# Reshaping a nanobody interface with RcsB

The starting design is a nanobody that sits against a largely helical patch of its target, transcriptional regulatory protein RcsB factor, using both its CDR loops and its framework.

Target sequence: MTNEVIWTKLVLERFVQLANLTEEEEIVIRTLAAGWSRVKQAMELNISISGIDRIISRLRKKYDEVQRLDPILPPRKRSVYGRNPEETRE

Starting nanobody: QVKLEESGGGLVQAGGSLRLSCAASGRSISTFTVGWFRQTPGKERELVAAIRWRDGSTHYADSVKGRFTISRDNAKSTVYLQMNSLKPEDTAVYYCAALDSEYNDLYWGPGTQVTVSS

Numbering runs sequentially along each chain and follows no antibody scheme. Target residues are always labelled as such; all others belong to the nanobody.

T33, F37, L47, H59, A97 and L99 surround target M43, while F37, L106 and W108 meet target V39. S101 and N104 hydrogen-bond to target K40. R52 forms a salt bridge with target E44, and the nanobody's own E44 forms one with target R38.

All structures and binding outcomes here are computed predictions, and none comes from an assay. Each round modifies the best design so far, the incumbent, and is compared with it.

## Round 1: A50→L

A50 in CDR2 only grazes target M43. What does leucine do here?

Result: A large predicted gain makes this variant the incumbent. L50 rests against target M43, probably filling space that alanine leaves empty. R52 gains hydrogen bonds to target N46 and the target M43 backbone, and L99 reaches target E44, while T33 and H59 each lose a hydrogen bond.

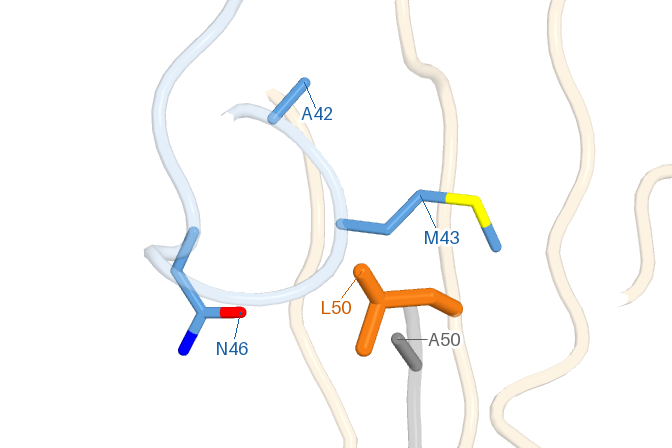
A50→L beside target A42, M43 and N46, with the old side chain gray, the new one orange and target residues blue. In every panel, a dashed line is a polar contact in that particular model; the text goes by what most predictions agree on, which may be fewer bonds.

## Round 2: L50→Y and A97→F

L50 and CDR3 residue A97 both lie against target M43. How do aromatic rings fare in their place?

Result: The variant ranks far worse, and the incumbent stays. No reliable binding arrangement emerges. The rings may overcrowd the methionine, though neither can be blamed alone.

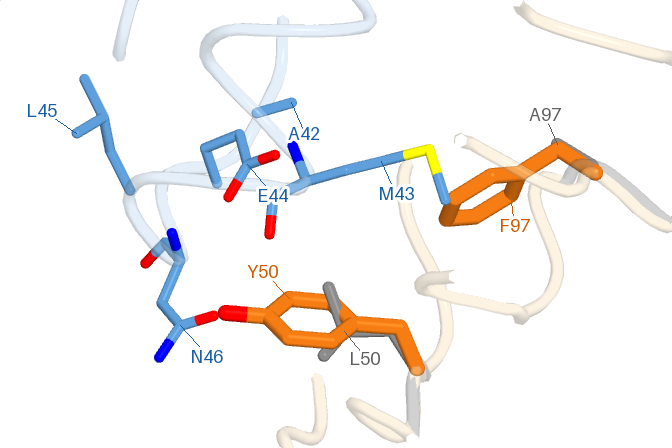
L50→Y and A97→F laid onto the incumbent's pose, with target A42 through N46.

## Round 3: L99→I and Y103→F

In CDR3, L99 contacts target K40, M43 and E44, while Y103 brushes target K40. What follows from these conservative substitutions?

Result: They are expected to reduce affinity greatly and are dropped. The nanobody's placement becomes uncertain. Isoleucine's branch near the backbone may fit poorly, or the tyrosine hydroxyl may matter.

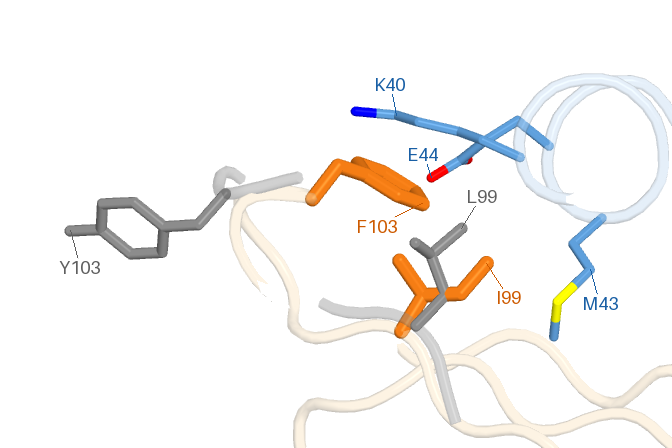
L99→I and Y103→F laid onto the incumbent's pose, with target K40, M43 and E44.

## Round 4: G35→Y and S101→H

G35 in CDR1 scarcely reaches target M43, and S101 in CDR3 hydrogen-bonds to target E44. What happens when both grow?

Result: The pair ranks worse and is not kept. The nanobody adopts a different pose, with Y35 against target L18 and L69 and hydrogen-bonded to the target L18 backbone, while H101 grazes target K62. Tyrosine may be too bulky for the original arrangement.

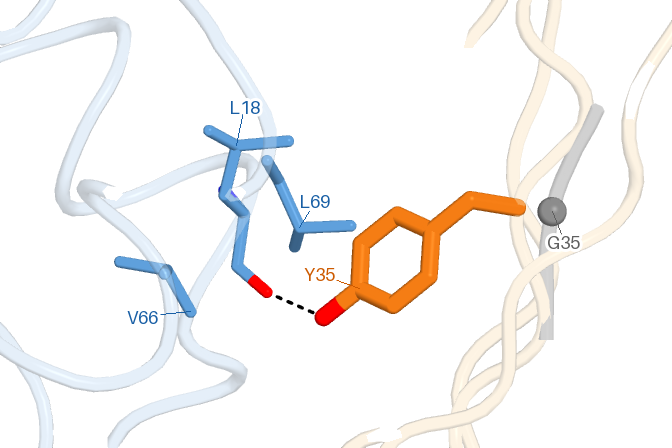
G35→Y with the earlier binder laid onto the new pose, near target L18, V66 and L69.

## Round 5: E102→P, N104→S and L106→V

E102 has no lasting target contact, N104 lightly touches target G35 and K40, and L106 leans on target V39. How does this CDR3 revision compare?

Result: It is expected to enhance affinity, and all three substitutions carry forward. P102 meets target W36 and E44, the backbones of P102 and S104 hydrogen-bond to target K40, and V106 contacts target V39 and K40. Target E44 loses its salt bridge with R52 and its hydrogen bond with S101. Proline may steady the loop while removing a negative charge near that glutamate, but the credit cannot be divided.

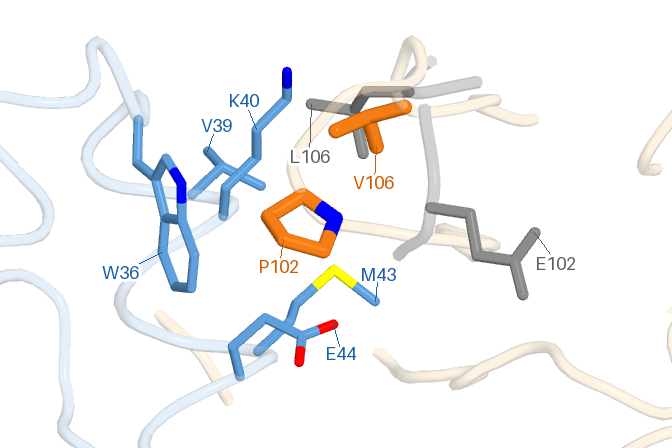
L106→V and E102→P with target W36, V39, K40, M43 and E44.

## Round 6: R52→K, L99→K and P102→A

R52 in CDR2 hydrogen-bonds to target N46 and the backbone of target M43 and E44. L99 touches target K40, M43 and E44, and P102 engages target W36, K40 and E44. What do two lysines and an alanine bring?

Result: The predicted loss is large, so the incumbent stands. No dependable complex is modelled. Possible causes include lysine's more limited hydrogen bonding at 52, a positive charge at 99 beside target K40, and a looser loop.

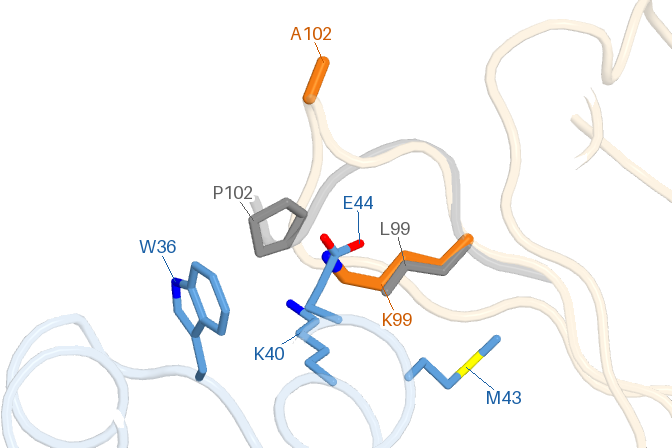
L99→K and P102→A laid onto the incumbent's pose, with target W36, K40, M43 and E44.

## Round 7: S101→A

S101 now makes no steady contact with the target. Does removing its hydroxyl matter?

Result: Alanine ranks far worse and is discarded. The binding pose becomes uncertain, which the contacts do not explain. An effect on CDR3 shape is one possibility.

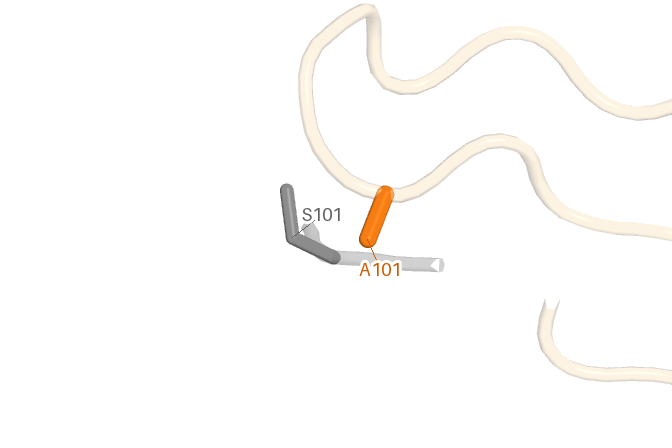
S101→A, with no target residue close enough to be drawn.

## Round 8: D105→E

D105 in CDR3 has no regular partner on the target. What does a longer acidic side chain do?

Result: Predicted affinity is about unchanged, and the incumbent keeps D105. Glutamate also finds no steady contact, so this charge-preserving swap probably leaves the interface undisturbed.

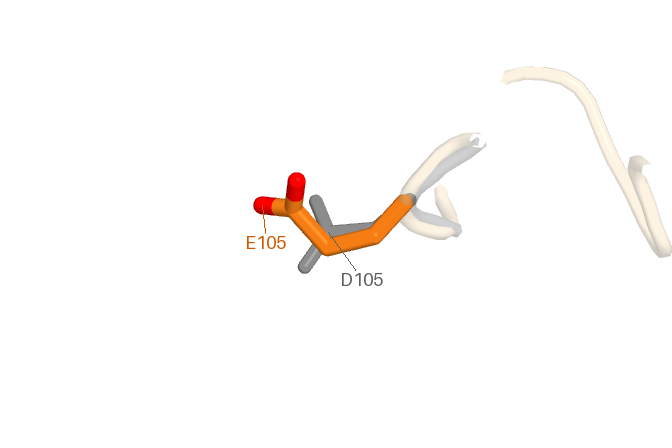
D105→E, with no target residue near enough to be drawn.

## Round 9: A97→L, A98→P and Y103→W

A97 sits against target M43, A98 just reaches it, and Y103 skims target W36 and K40. How does CDR3 respond to these larger residues?

Result: Affinity is expected to fall sharply, and none is retained. The variant cannot be placed with confidence. Proline could distort the base of the loop, or either bulky side chain could clash.

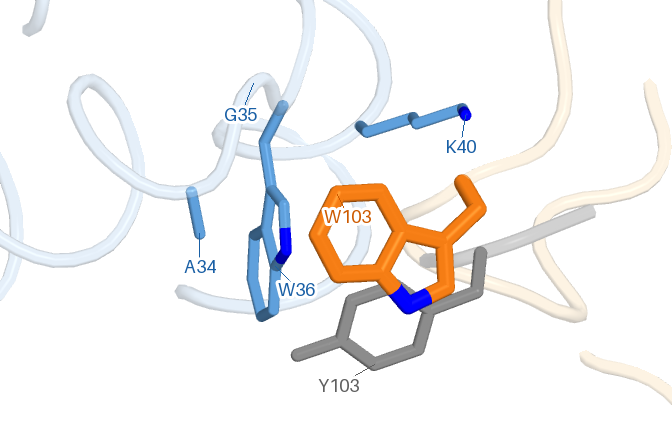
Y103→W laid onto the incumbent's pose, with target A34, G35, W36 and K40.

## Round 10: T33→I and S101→P

T33 in CDR1 touches target M43, while S101 has no steady partner. What comes of replacing both hydroxyl-bearing residues with nonpolar ones?

Result: The variant ranks better and becomes the incumbent. I33 spans target M43 and E44, and the backbones of P101 and Y103 hydrogen-bond to target K40. P102 gives up its bond to that lysine and its contact with target W36, and L47 leaves target A42. Added nonpolar surface and a stiffer loop may both contribute.

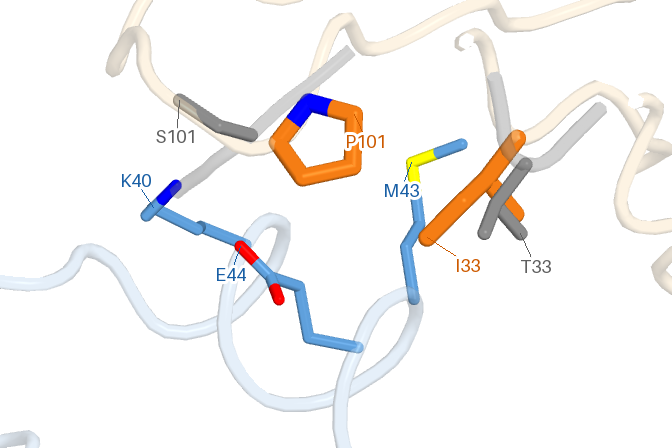
T33→I and S101→P with target K40, M43 and E44.

## Round 11: R52→G and H59→L

R52 hydrogen-bonds to target N46 and the backbone of target M43 and E44. H59, also in CDR2, lies against target N46. How do glycine and leucine compare?

Result: A large predicted loss leaves the incumbent in place. The modelled position is unreliable. Glycine cannot supply arginine's side-chain hydrogen bonds, a likely cost, although H59→L may share responsibility.

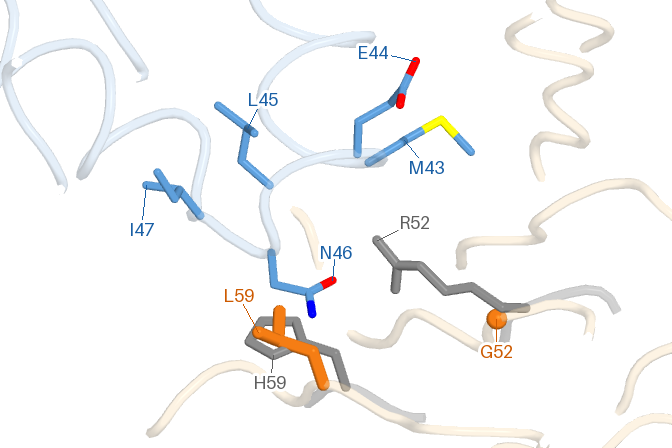
R52→G and H59→L laid onto the incumbent's pose, with target M43 through I47.

## Round 12: I33→V and L50→G

I33 contacts target M43 and E44, and L50 contacts target M43. What is the effect of shrinking both?

Result: This pair ranks far worse and is set aside. No convincing pose is found. Both substitutions remove nonpolar surface around the methionine, which plausibly loosens the fit.

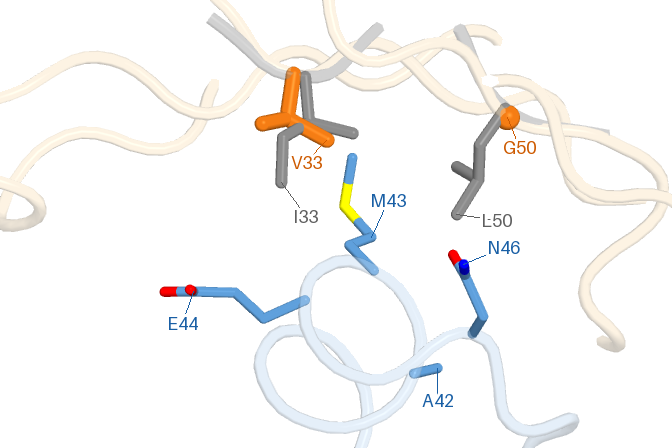
I33→V and L50→G laid onto the incumbent's pose, with target A42, M43, E44 and N46.

## Round 13: I33→N and V34→T

I33 rests on target M43 and E44, whereas V34 has no persistent target contact. How does a more polar CDR1 fare?

Result: The change is expected to reduce affinity substantially and is not adopted. The binding arrangement is unresolved. Asparagine may suit the methionine poorly, and threonine may disturb the nanobody's own core.

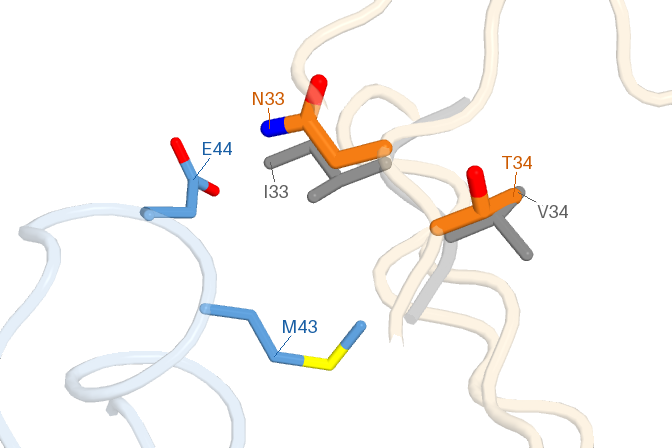
I33→N and V34→T laid onto the incumbent's pose, with target M43 and E44.

## Round 14: P101→R

P101 hydrogen-bonds to target K40 through its backbone. What does a long, positive side chain change?

Result: The two designs rank about level, so proline stays. R101 keeps the backbone bond and lies against target E44, forming a salt bridge, while F37 loses contact with target V39. That loss, greater flexibility or the cost of shedding water from the charges may offset the new bridge.

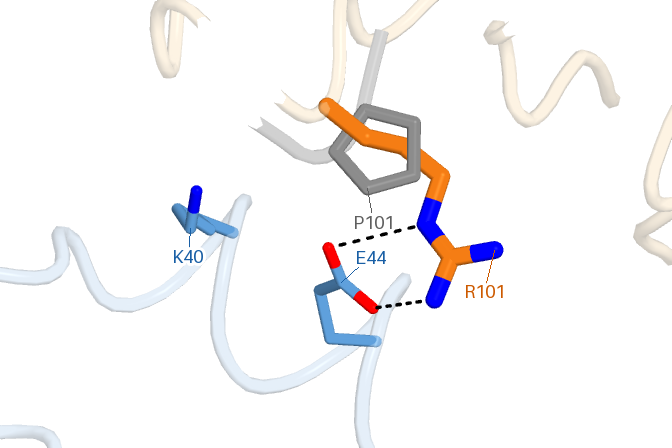
P101→R with target K40 and E44.

## Round 15: A98→K

A98, near the base of CDR3, makes only glancing contact with target M43. What happens with lysine there?

Result: The substitution brings a large predicted loss and is rejected. No trustworthy pose remains. So slight a contact hardly explains this; a long, charged side chain may disrupt how the loop sits on the nanobody.

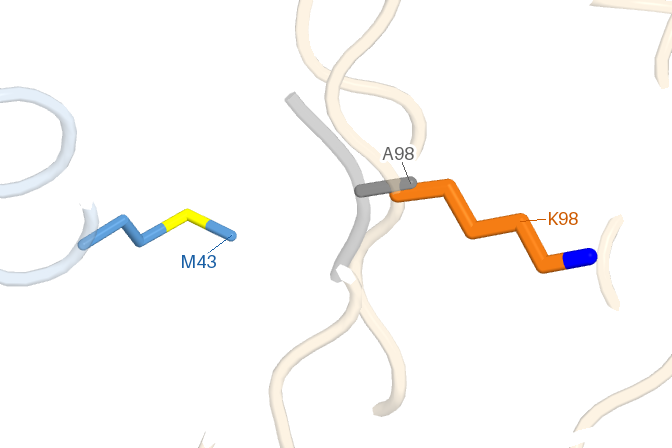
A98→K laid onto the incumbent's pose, with target M43.

## Round 16: L50→G

L50 presses against target M43. What does removing this side chain alone do?

Result: Glycine ranks far worse, and leucine stays. G50 has no steady target contact, R52 loses its bonds to target N46 and the target M43 backbone, and E46 no longer rests on target S48. Together with round 1, this suggests that leucine both covers the methionine and helps align neighboring polar contacts.

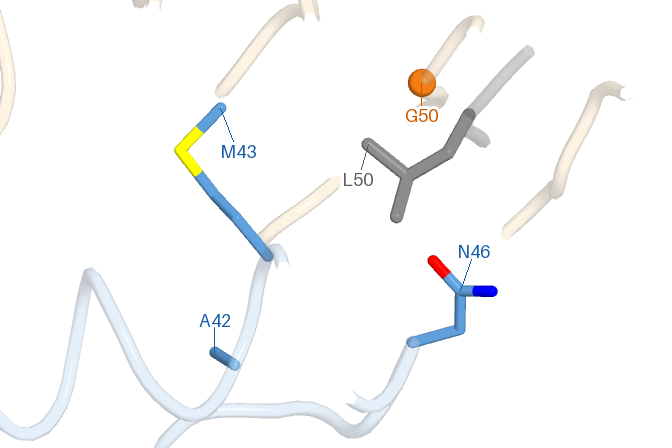
L50→G with target A42, M43 and N46.

## Round 17: R52→K, A97→G and P101→F

R52 bonds to target M43, E44 and N46, A97 touches target M43, and the P101 backbone bonds to target K40. Where does this combination rank?

Result: It ranks far worse, and the incumbent holds. The complex is too uncertain to show new contacts. Lysine may fail to reproduce arginine's hydrogen bonds, but the CDR3 substitutions could equally be responsible.

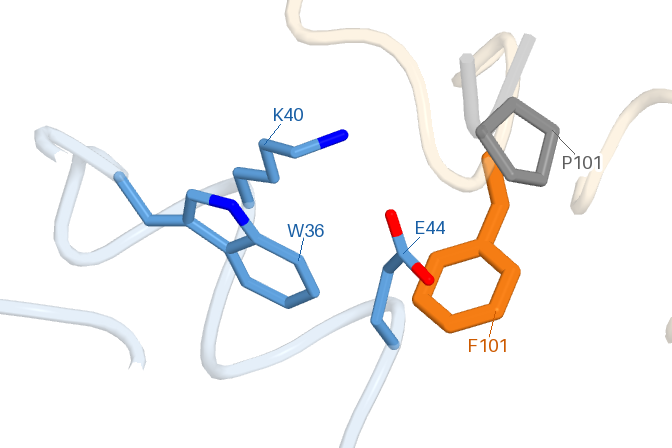
P101→F laid onto the incumbent's pose, with target W36, K40 and E44.

## The final design

The overall best is the round 10 design, which ranks far better than the start and has a confidently predicted interface. It carries T33→I, A50→L, S101→P, E102→P, N104→S and L106→V.

Final nanobody: QVKLEESGGGLVQAGGSLRLSCAASGRSISTFIVGWFRQTPGKERELVALIRWRDGSTHYADSVKGRFTISRDNAKSTVYLQMNSLKPEDTAVYYCAALDPPYSDVYWGPGTQVTVSS

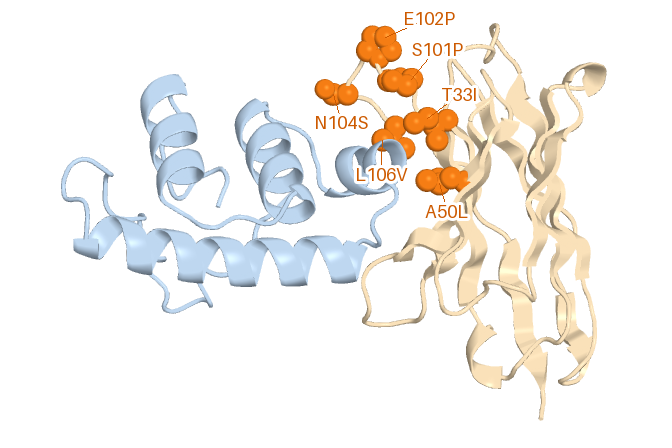
The final complex, with the target pale blue, the nanobody pale orange and side chains that differ from the start as orange spheres.

## What this target wants from a binder

The predictions favor a snug, nonpolar enclosure for target M43, formed by I33, F37, L50, A97 and L99. Leucine at 50 has the clearest support, ranking far better than alanine or glycine in single substitutions. Alongside, F37, V106 and W108 cover target V39.

Polar contacts border this center. R52 bonds to target N46 and the nearby backbone, and every variant replacing it ranks far worse, though each carries other substitutions. Framework E44 pairs with target R38, and framework E46 hydrogen-bonds to target I49 and S50; neither acidic position is varied. Target K40 is held by the CDR3 backbone, in a loop with prolines at 101 and 102. Arginine serves about as well at 101, without a predicted gain from its salt bridge.

The predictions disfavor lysine at 98 and alanine at 101, even though the residues they replace make little target contact. On the less direct evidence of combined substitutions, they also favor keeping new aromatic bulk, charge and polar side chains out of the enclosure around target M43.